User: The site I'm studying on Hfq, a bacterial RNA-binding protein, centres on a phenylalanine that both chains of an antibody Fv touch.

Target: MNKAPINLQDTFLNQVRKENMPVTIYLVNGFQLKGLVRGFDNFTVVIEFEGKQQMVYKHAISTVMPLRPINLVAASQASAEER

Starting Fv: VH: EVQLVESGGGLVQPGGSLRLSCAASGFTFSDSNMNWVRQAPGKGLEWVGEIRPKVLRGTTHYAESVKGRFTISRDDSKNSLYLQMNSLKTEDTAVYYCARINFIINISPDDPDAEDPWGQGTTVTVSS VL: DIVMTQTPLSLSVTPGQPASISCKSSQSLKMLYLDAALNWVLQKPGQSPQRLIYEASKRDSGVPDRFSGSGSGTDFTLKISRVEAEDVGVYYCMQALPPQTFGQGTKLEIK

Folding the sequences together gives this model.
């Protein structure tokens, strides 16, 4: 049986990306960064605003706040079935 | 329609205490980074401190000149910001402004959250 | 703490003439996701402060295009291309990195 850990961070970020969900990113220095998640890896998140892209390091992020609630259970199940 | 209204200023003796209030309306207060800024008579603006939004657990930061004597708090259910001032000194005499001073990247100037509103100020005089 | 230094501290300008205010920070205000965490704030006589410029060069809504901000790193400038009577007041630069700090202010007067 394959028990690869579910990465809640990746599942969350992928779901907001798929839903084209506006987010507010609260940075550890107290700044806010608004936009759409376009991609991410283990260290970075790519945000788009009005056609311009910005890369932010995950270590600078305190909180990612989606405009509306997202469904993490459905996102985890969909991700596991896509293989 | 965004408003910030300070109250609670007055005359107080050195060593005394005073509590300032700031009533907010027209924006989502619980999501806002709120600040106190003061201006001594004939002087420039001096940042006093901040309290972060609820999502950042309302943490506070203070200017060194007031640390240990002033306490910032908020009541999100009342859309209110407070400044508790203890051990007041004559150099604390100033007009005290509350302000939303956010730094929001990728915000349209038309967005209501793009404003950095300031109140009208309330005067604190610390004198014998 | 980041020290913000403004020059000049006072300006007296004939209406219609340009004005320029310099602001220098003791540390770079450049950030990974923007060029500068620097605002310009105006306090007109008898009024509360109001922001004019954010992110060094972006005008707030309703601010006339005769106001322009520029600069990056540690050196910033606010320019008014043609000063008008309504522009009188004290101009502050403010850095937005905690703990936030203001310049000393530049008083603009009309001759």

How do they meet?

Model: That residue is Hfq F31, numbering sequentially along each chain, VH and VL included. CDR-L1 and CDR-L3 gather around it, CDR-H3 pairs backbone to backbone with its strand, and CDR-H2 covers Hfq Y26. All structures and outcomes here are computed, with no experimental confirmation. Each mutant is compared with the reference, the best design so far.

User: Would VL A96L be worth keeping for binding?

Model: Not especially; predicted binding barely changes. Alanine and leucine both rest against Hfq F31, and the extra bulk finds no new partner. The start remains the reference.

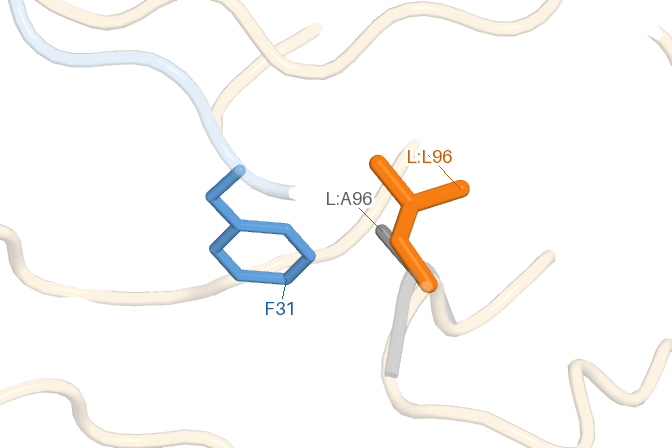
VL A96L beside Hfq F31, with the old side chain gray, the new one orange and target residues blue. Only one of the repeated predictions is pictured each time, with dashes for its possible hydrogen bonds; the discussion ignores those that don't recur across predictions.

User: Tell me what VH V55P does to affinity.

Model: It raises predicted affinity and becomes the reference. Valine lies against Hfq Y26, T63 and M65. Proline keeps Y26 and M65, while its backbone hydrogen-bonds to T63. Its ring may hold CDR-H2 in a shape that suits this bond.

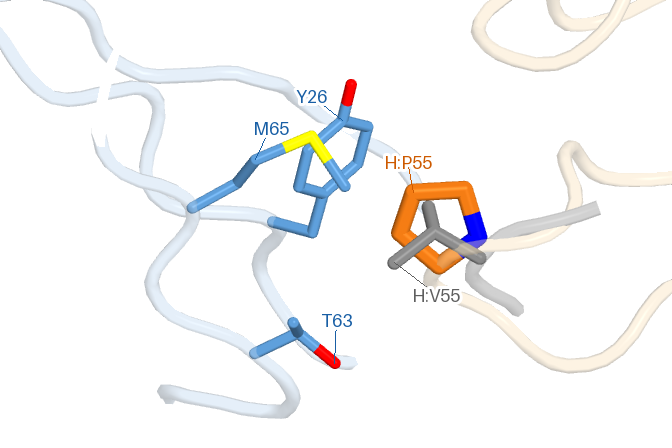
VH V55P with Hfq Y26, T63 and M65.

User: Quick check on VH P53D with VH N106G: gain, loss, or wash?

Model: A large predicted loss, so both are dropped. In the reference, VH P53 touches Hfq Y26, while VH N106 leans on Hfq K34 and F49 and hydrogen-bonds to Q54 and the K34 backbone. The mutant cannot be placed reliably. Losing the amide is a plausible cause, but the mutations aren't separated.

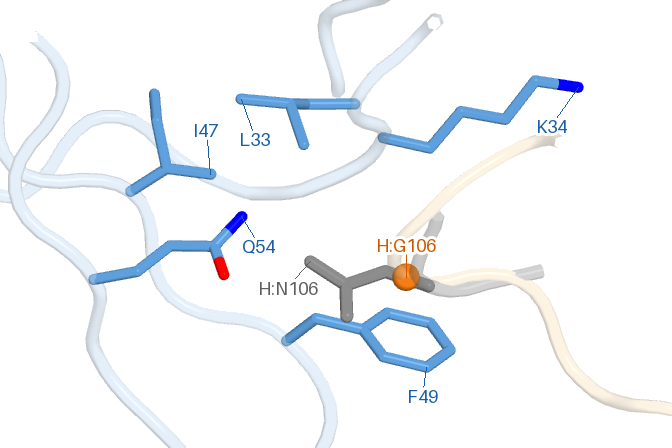
VH N106G with Hfq K34, F49 and Q54.

User: Give a verdict on VH F103K: tighter, looser, or the same?

Model: Tighter, as modelled, making it the new reference. Lysine preserves the contact with Hfq F31 and the backbone bond to Q32, so an aromatic ring seems unnecessary. Elsewhere, VH D31 gains a hydrogen bond to Hfq Y26, and the VL Y33 backbone gains one to Hfq Q54, while VH P53 and VL A37 lose their packing. The benefit may come from this resettling.

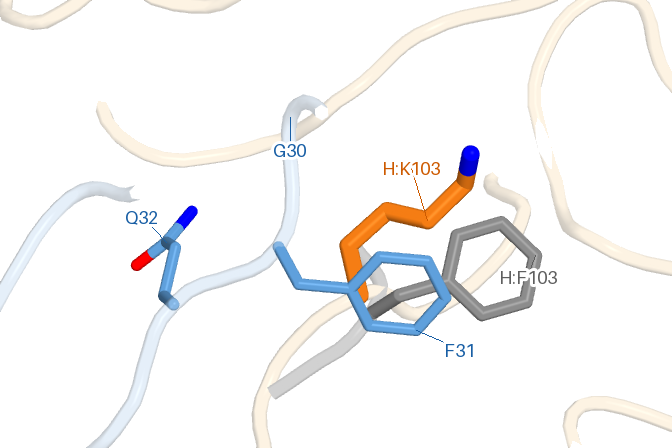
VH F103K with Hfq G30, F31 and Q32.

User: Would you expect VL L34D to loosen the hold?

Model: Yes, the predicted hold loosens, so leucine stays. It sits against Hfq F31, whereas aspartate finds no stable partner, probably because a carboxylate prefers water to an aromatic ring. The VH D31 bond to Hfq Y26 also goes, and neighbouring CDR-L1 residues lose Hfq L27 and Y57 while picking up L33.

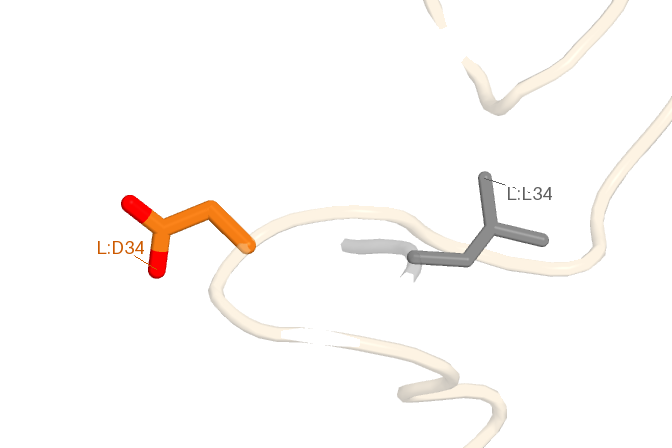
VL L34D, with the old binder laid onto the new pose and no target residue near enough to draw.

User: If VH N106I were adopted, would it be worth keeping?

Model: No, predicted binding declines sharply, and the reference stands. Isoleucine cannot reproduce asparagine's side-chain hydrogen bonds to Hfq Q54 and the K34 backbone. That likely matters, though the mutant's placement is too uncertain to read contacts from.

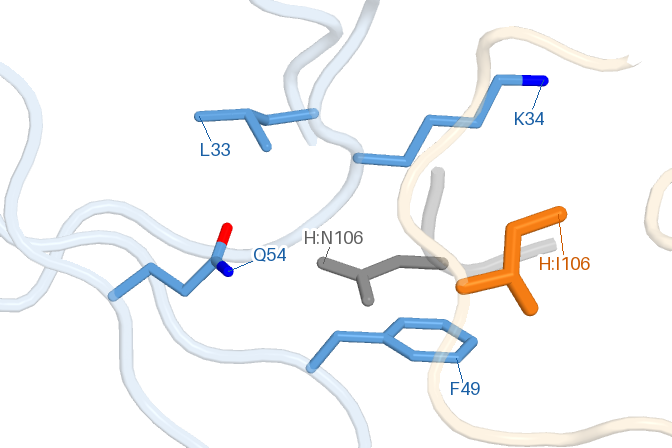
VH N106I with Hfq L33, K34, F49 and Q54.

User: What do VL Y33I and VL L34M together do to affinity?

Model: They leave computed affinity about unchanged, and neither is kept. Isoleucine retains tyrosine's contact with Hfq L27 and its backbone bond to Q54, while methionine takes over against F31. These positions appear to tolerate other hydrophobic shapes.

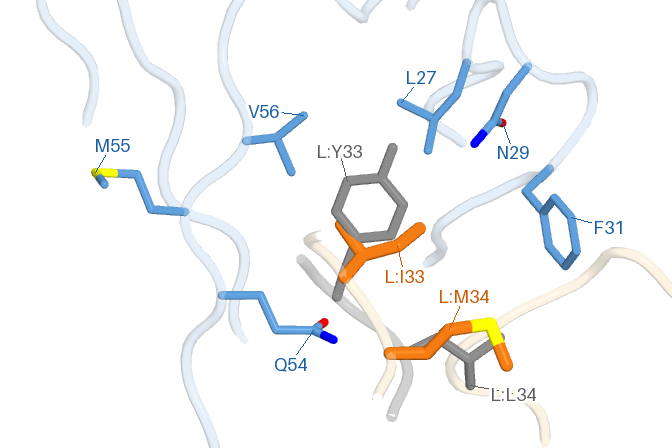
VL Y33I and L34M with Hfq L27, F31 and Q54.

User: VH N106D plus VH I107L: gain, loss, or wash?

Model: A predicted loss, leaving the reference as it is. Aspartate keeps the bond to Hfq Q54 and forms a salt bridge with K52, and leucine settles onto F49, which isoleucine only grazes. But position 106 and VH I105 both lose their bonds to the Hfq K34 backbone, and VL Y33 loses its bond to Hfq Q54. The new contacts apparently cannot repay the frayed strand pairing.

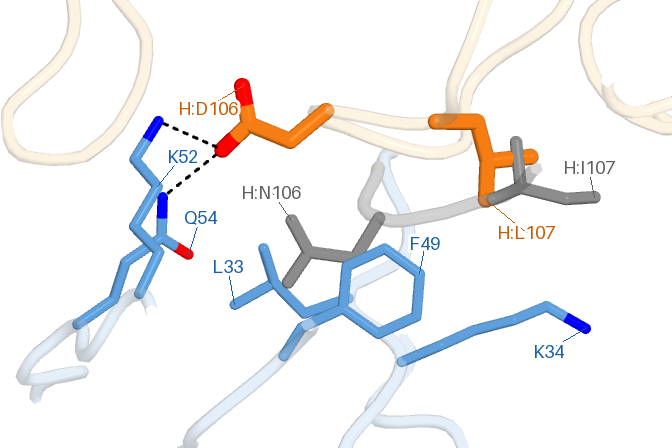
VH N106D and I107L with Hfq K34, F49, K52 and Q54.

User: Your verdict on VH P53T with VL A96L: tighter, looser, or the same?

Model: Tighter in the prediction, and both enter the reference. Threonine, like proline, only brushes Hfq Y26 and Q32. Leucine presses on F31, which alanine by now scarcely reaches. VH N33 gains a hydrogen bond to the Hfq G30 backbone, and VL L32 meets Hfq M55. VL A96L alone is neutral in the starting design, but the surroundings have changed, so neither mutation can take sole credit.

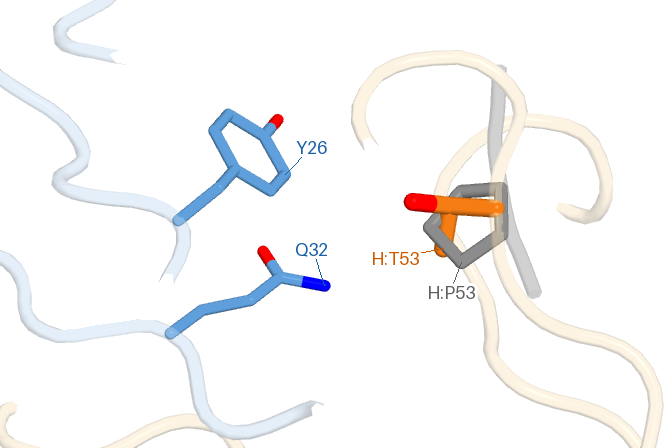
VH P53T with Hfq Y26 and Q32.

User: Would you expect VL M31V to loosen the hold?

Model: Yes, it loosens the modelled hold, so methionine stays. Valine still touches Hfq F31, but VL Y33 gains contacts around Hfq Q54 and M55, VH R52 loses its bond to the Hfq V28 backbone, and VH K103 leaves Hfq G30. The shorter, branched side chain may shift how the Fv sits.

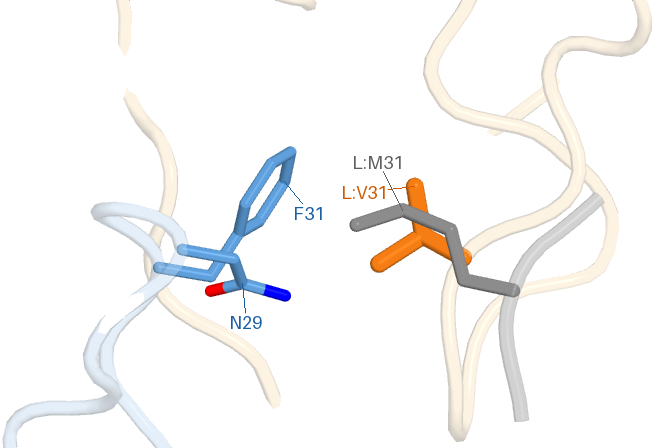
VL M31V with Hfq N29 and F31, the old binder laid onto the new pose.

User: Would VH I104D with VL L97F be worth keeping?

Model: No, predicted binding falls steeply. Isoleucine lies along Hfq Q32 and K34, and aspartate trades that packing for a hydrogen bond to Q32. Phenylalanine reaches Hfq N29 and F31, where leucine hardly makes contact. VH D31 also loses its backbone bond to Hfq Q32. Putting charge in place of nonpolar packing is a likely cost, but either mutation could be responsible.

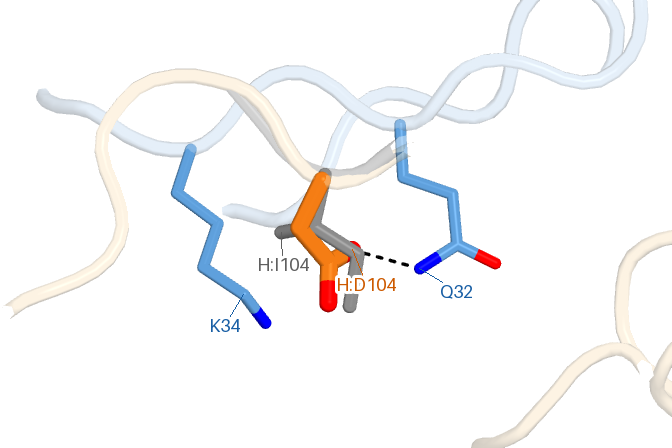
VH I104D with Hfq Q32 and K34.

User: Tell me what VL M31L does to affinity.

Model: It leaves expected affinity about level, and the reference stands. Leucine covers Hfq F31 as methionine does, perhaps because it reaches further than valine. VL L32 slips off Hfq M55 at no evident cost.

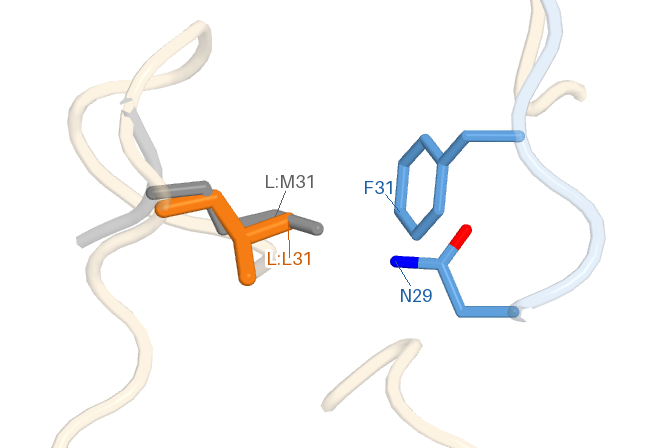
VL M31L with Hfq N29 and F31.

User: Quick check on VH N106D alone: gain, loss, or wash?

Model: A large predicted loss, so asparagine stays. The salt bridge to Hfq K52 forms, but the bonds to Q54 and the K34 backbone disappear, as does the pairing of VH I105 with Hfq K34. Aspartate has asparagine's shape without its side-chain hydrogen-bond donor, which probably explains this. The earlier drop with VH I107L is milder, but that comparison uses a different reference.

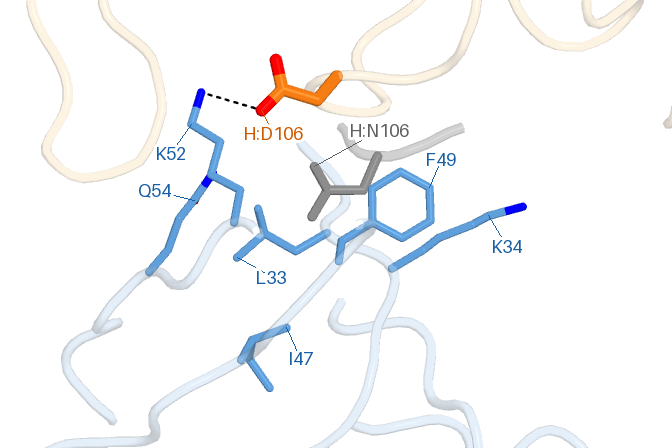
VH N106D with Hfq K34, F49, K52 and Q54.

User: And VH I104L: tighter, looser, or the same?

Model: Looser, as computed, so isoleucine stays. Both side chains lie against Hfq Q32 and K34. VL L32 loses Hfq M55, but that also happens in the neutral VL M31L mutant, so the contacts don't explain the drop. Isoleucine's beta branching may better suit an extended strand.

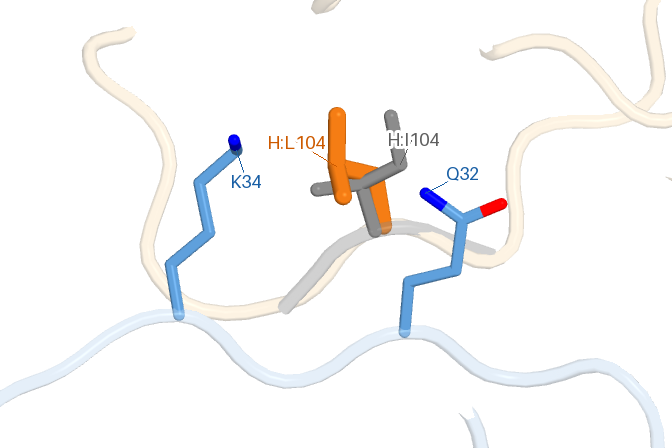
VH I104L with Hfq Q32 and K34.

User: Would you expect VL L96M to loosen the hold?

Model: No, the predicted hold is essentially unchanged. Methionine rests on Hfq F31 as leucine does, presumably offering a similar nonpolar surface. The reference keeps leucine.

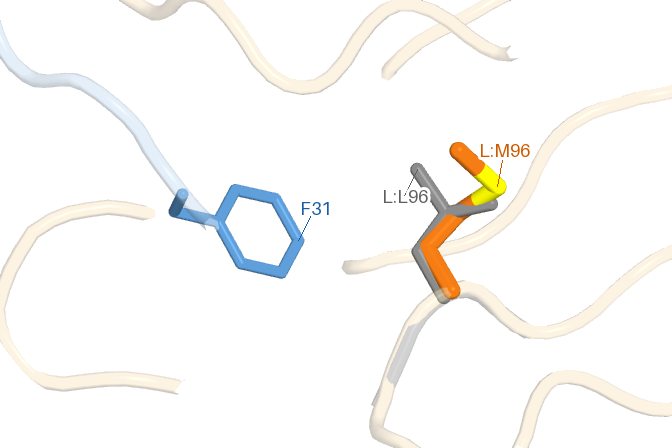
VL L96M beside Hfq F31.

User: Which design comes out best, and what does this target want?

Model: The best carries VH P53T, V55P and F103K with VL A96L. Its predicted binding is far better than the start's, with moderate confidence in the modelled interface.

Best design: VH: EVQLVESGGGLVQPGGSLRLSCAASGFTFSDSNMNWVRQAPGKGLEWVGEIRTKPLRGTTHYAESVKGRFTISRDDSKNSLYLQMNSLKTEDTAVYYCARINKIINISPDDPDAEDPWGQGTTVTVSS VL: DIVMTQTPLSLSVTPGQPASISCKSSQSLKMLYLDAALNWVLQKPGQSPQRLIYEASKRDSGVPDRFSGSGSGTDFTLKISRVEAEDVGVYYCMQLLPPQTFGQGTKLEIK

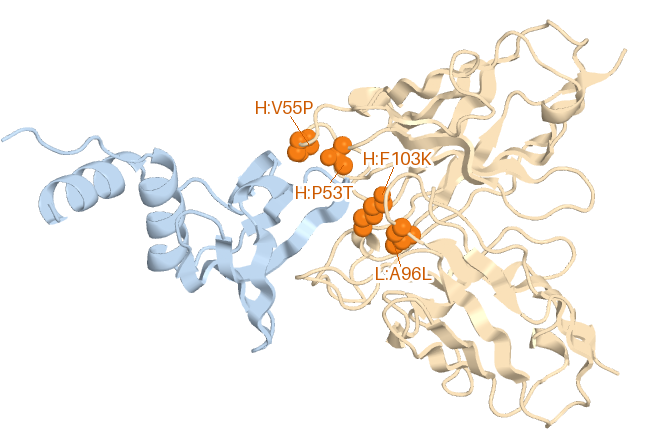
The whole final complex, with Hfq pale blue, the Fv pale orange and side chains that differ from the start as orange spheres.

The predictions favor a CDR-H3 whose backbone, at VH 103 and 105, pairs with Hfq Q32 and K34. Lysine does better than phenylalanine at VH 103, and isoleucine better than leucine at VH 104. Asparagine is preferred at VH 106, where its amide bonds to Hfq Q54 and the K34 backbone; every mutant replacing it fares worse.

Around Hfq F31, they favor nonpolar side chains: methionine or leucine at VL 31, 34 and 96. In CDR-H2, they favor proline at VH 55 against Hfq Y26 and M65, while threonine at VH 53 is supported only alongside VL A96L. VH R52 bonds to the backbone of Hfq V28 and N29, though no mutant tests it.

They disfavor valine at VL 31 and aspartate at VL 34, at VH 106 and possibly at VH 104. Even a new salt bridge appears to be a poor trade for the strand pairing.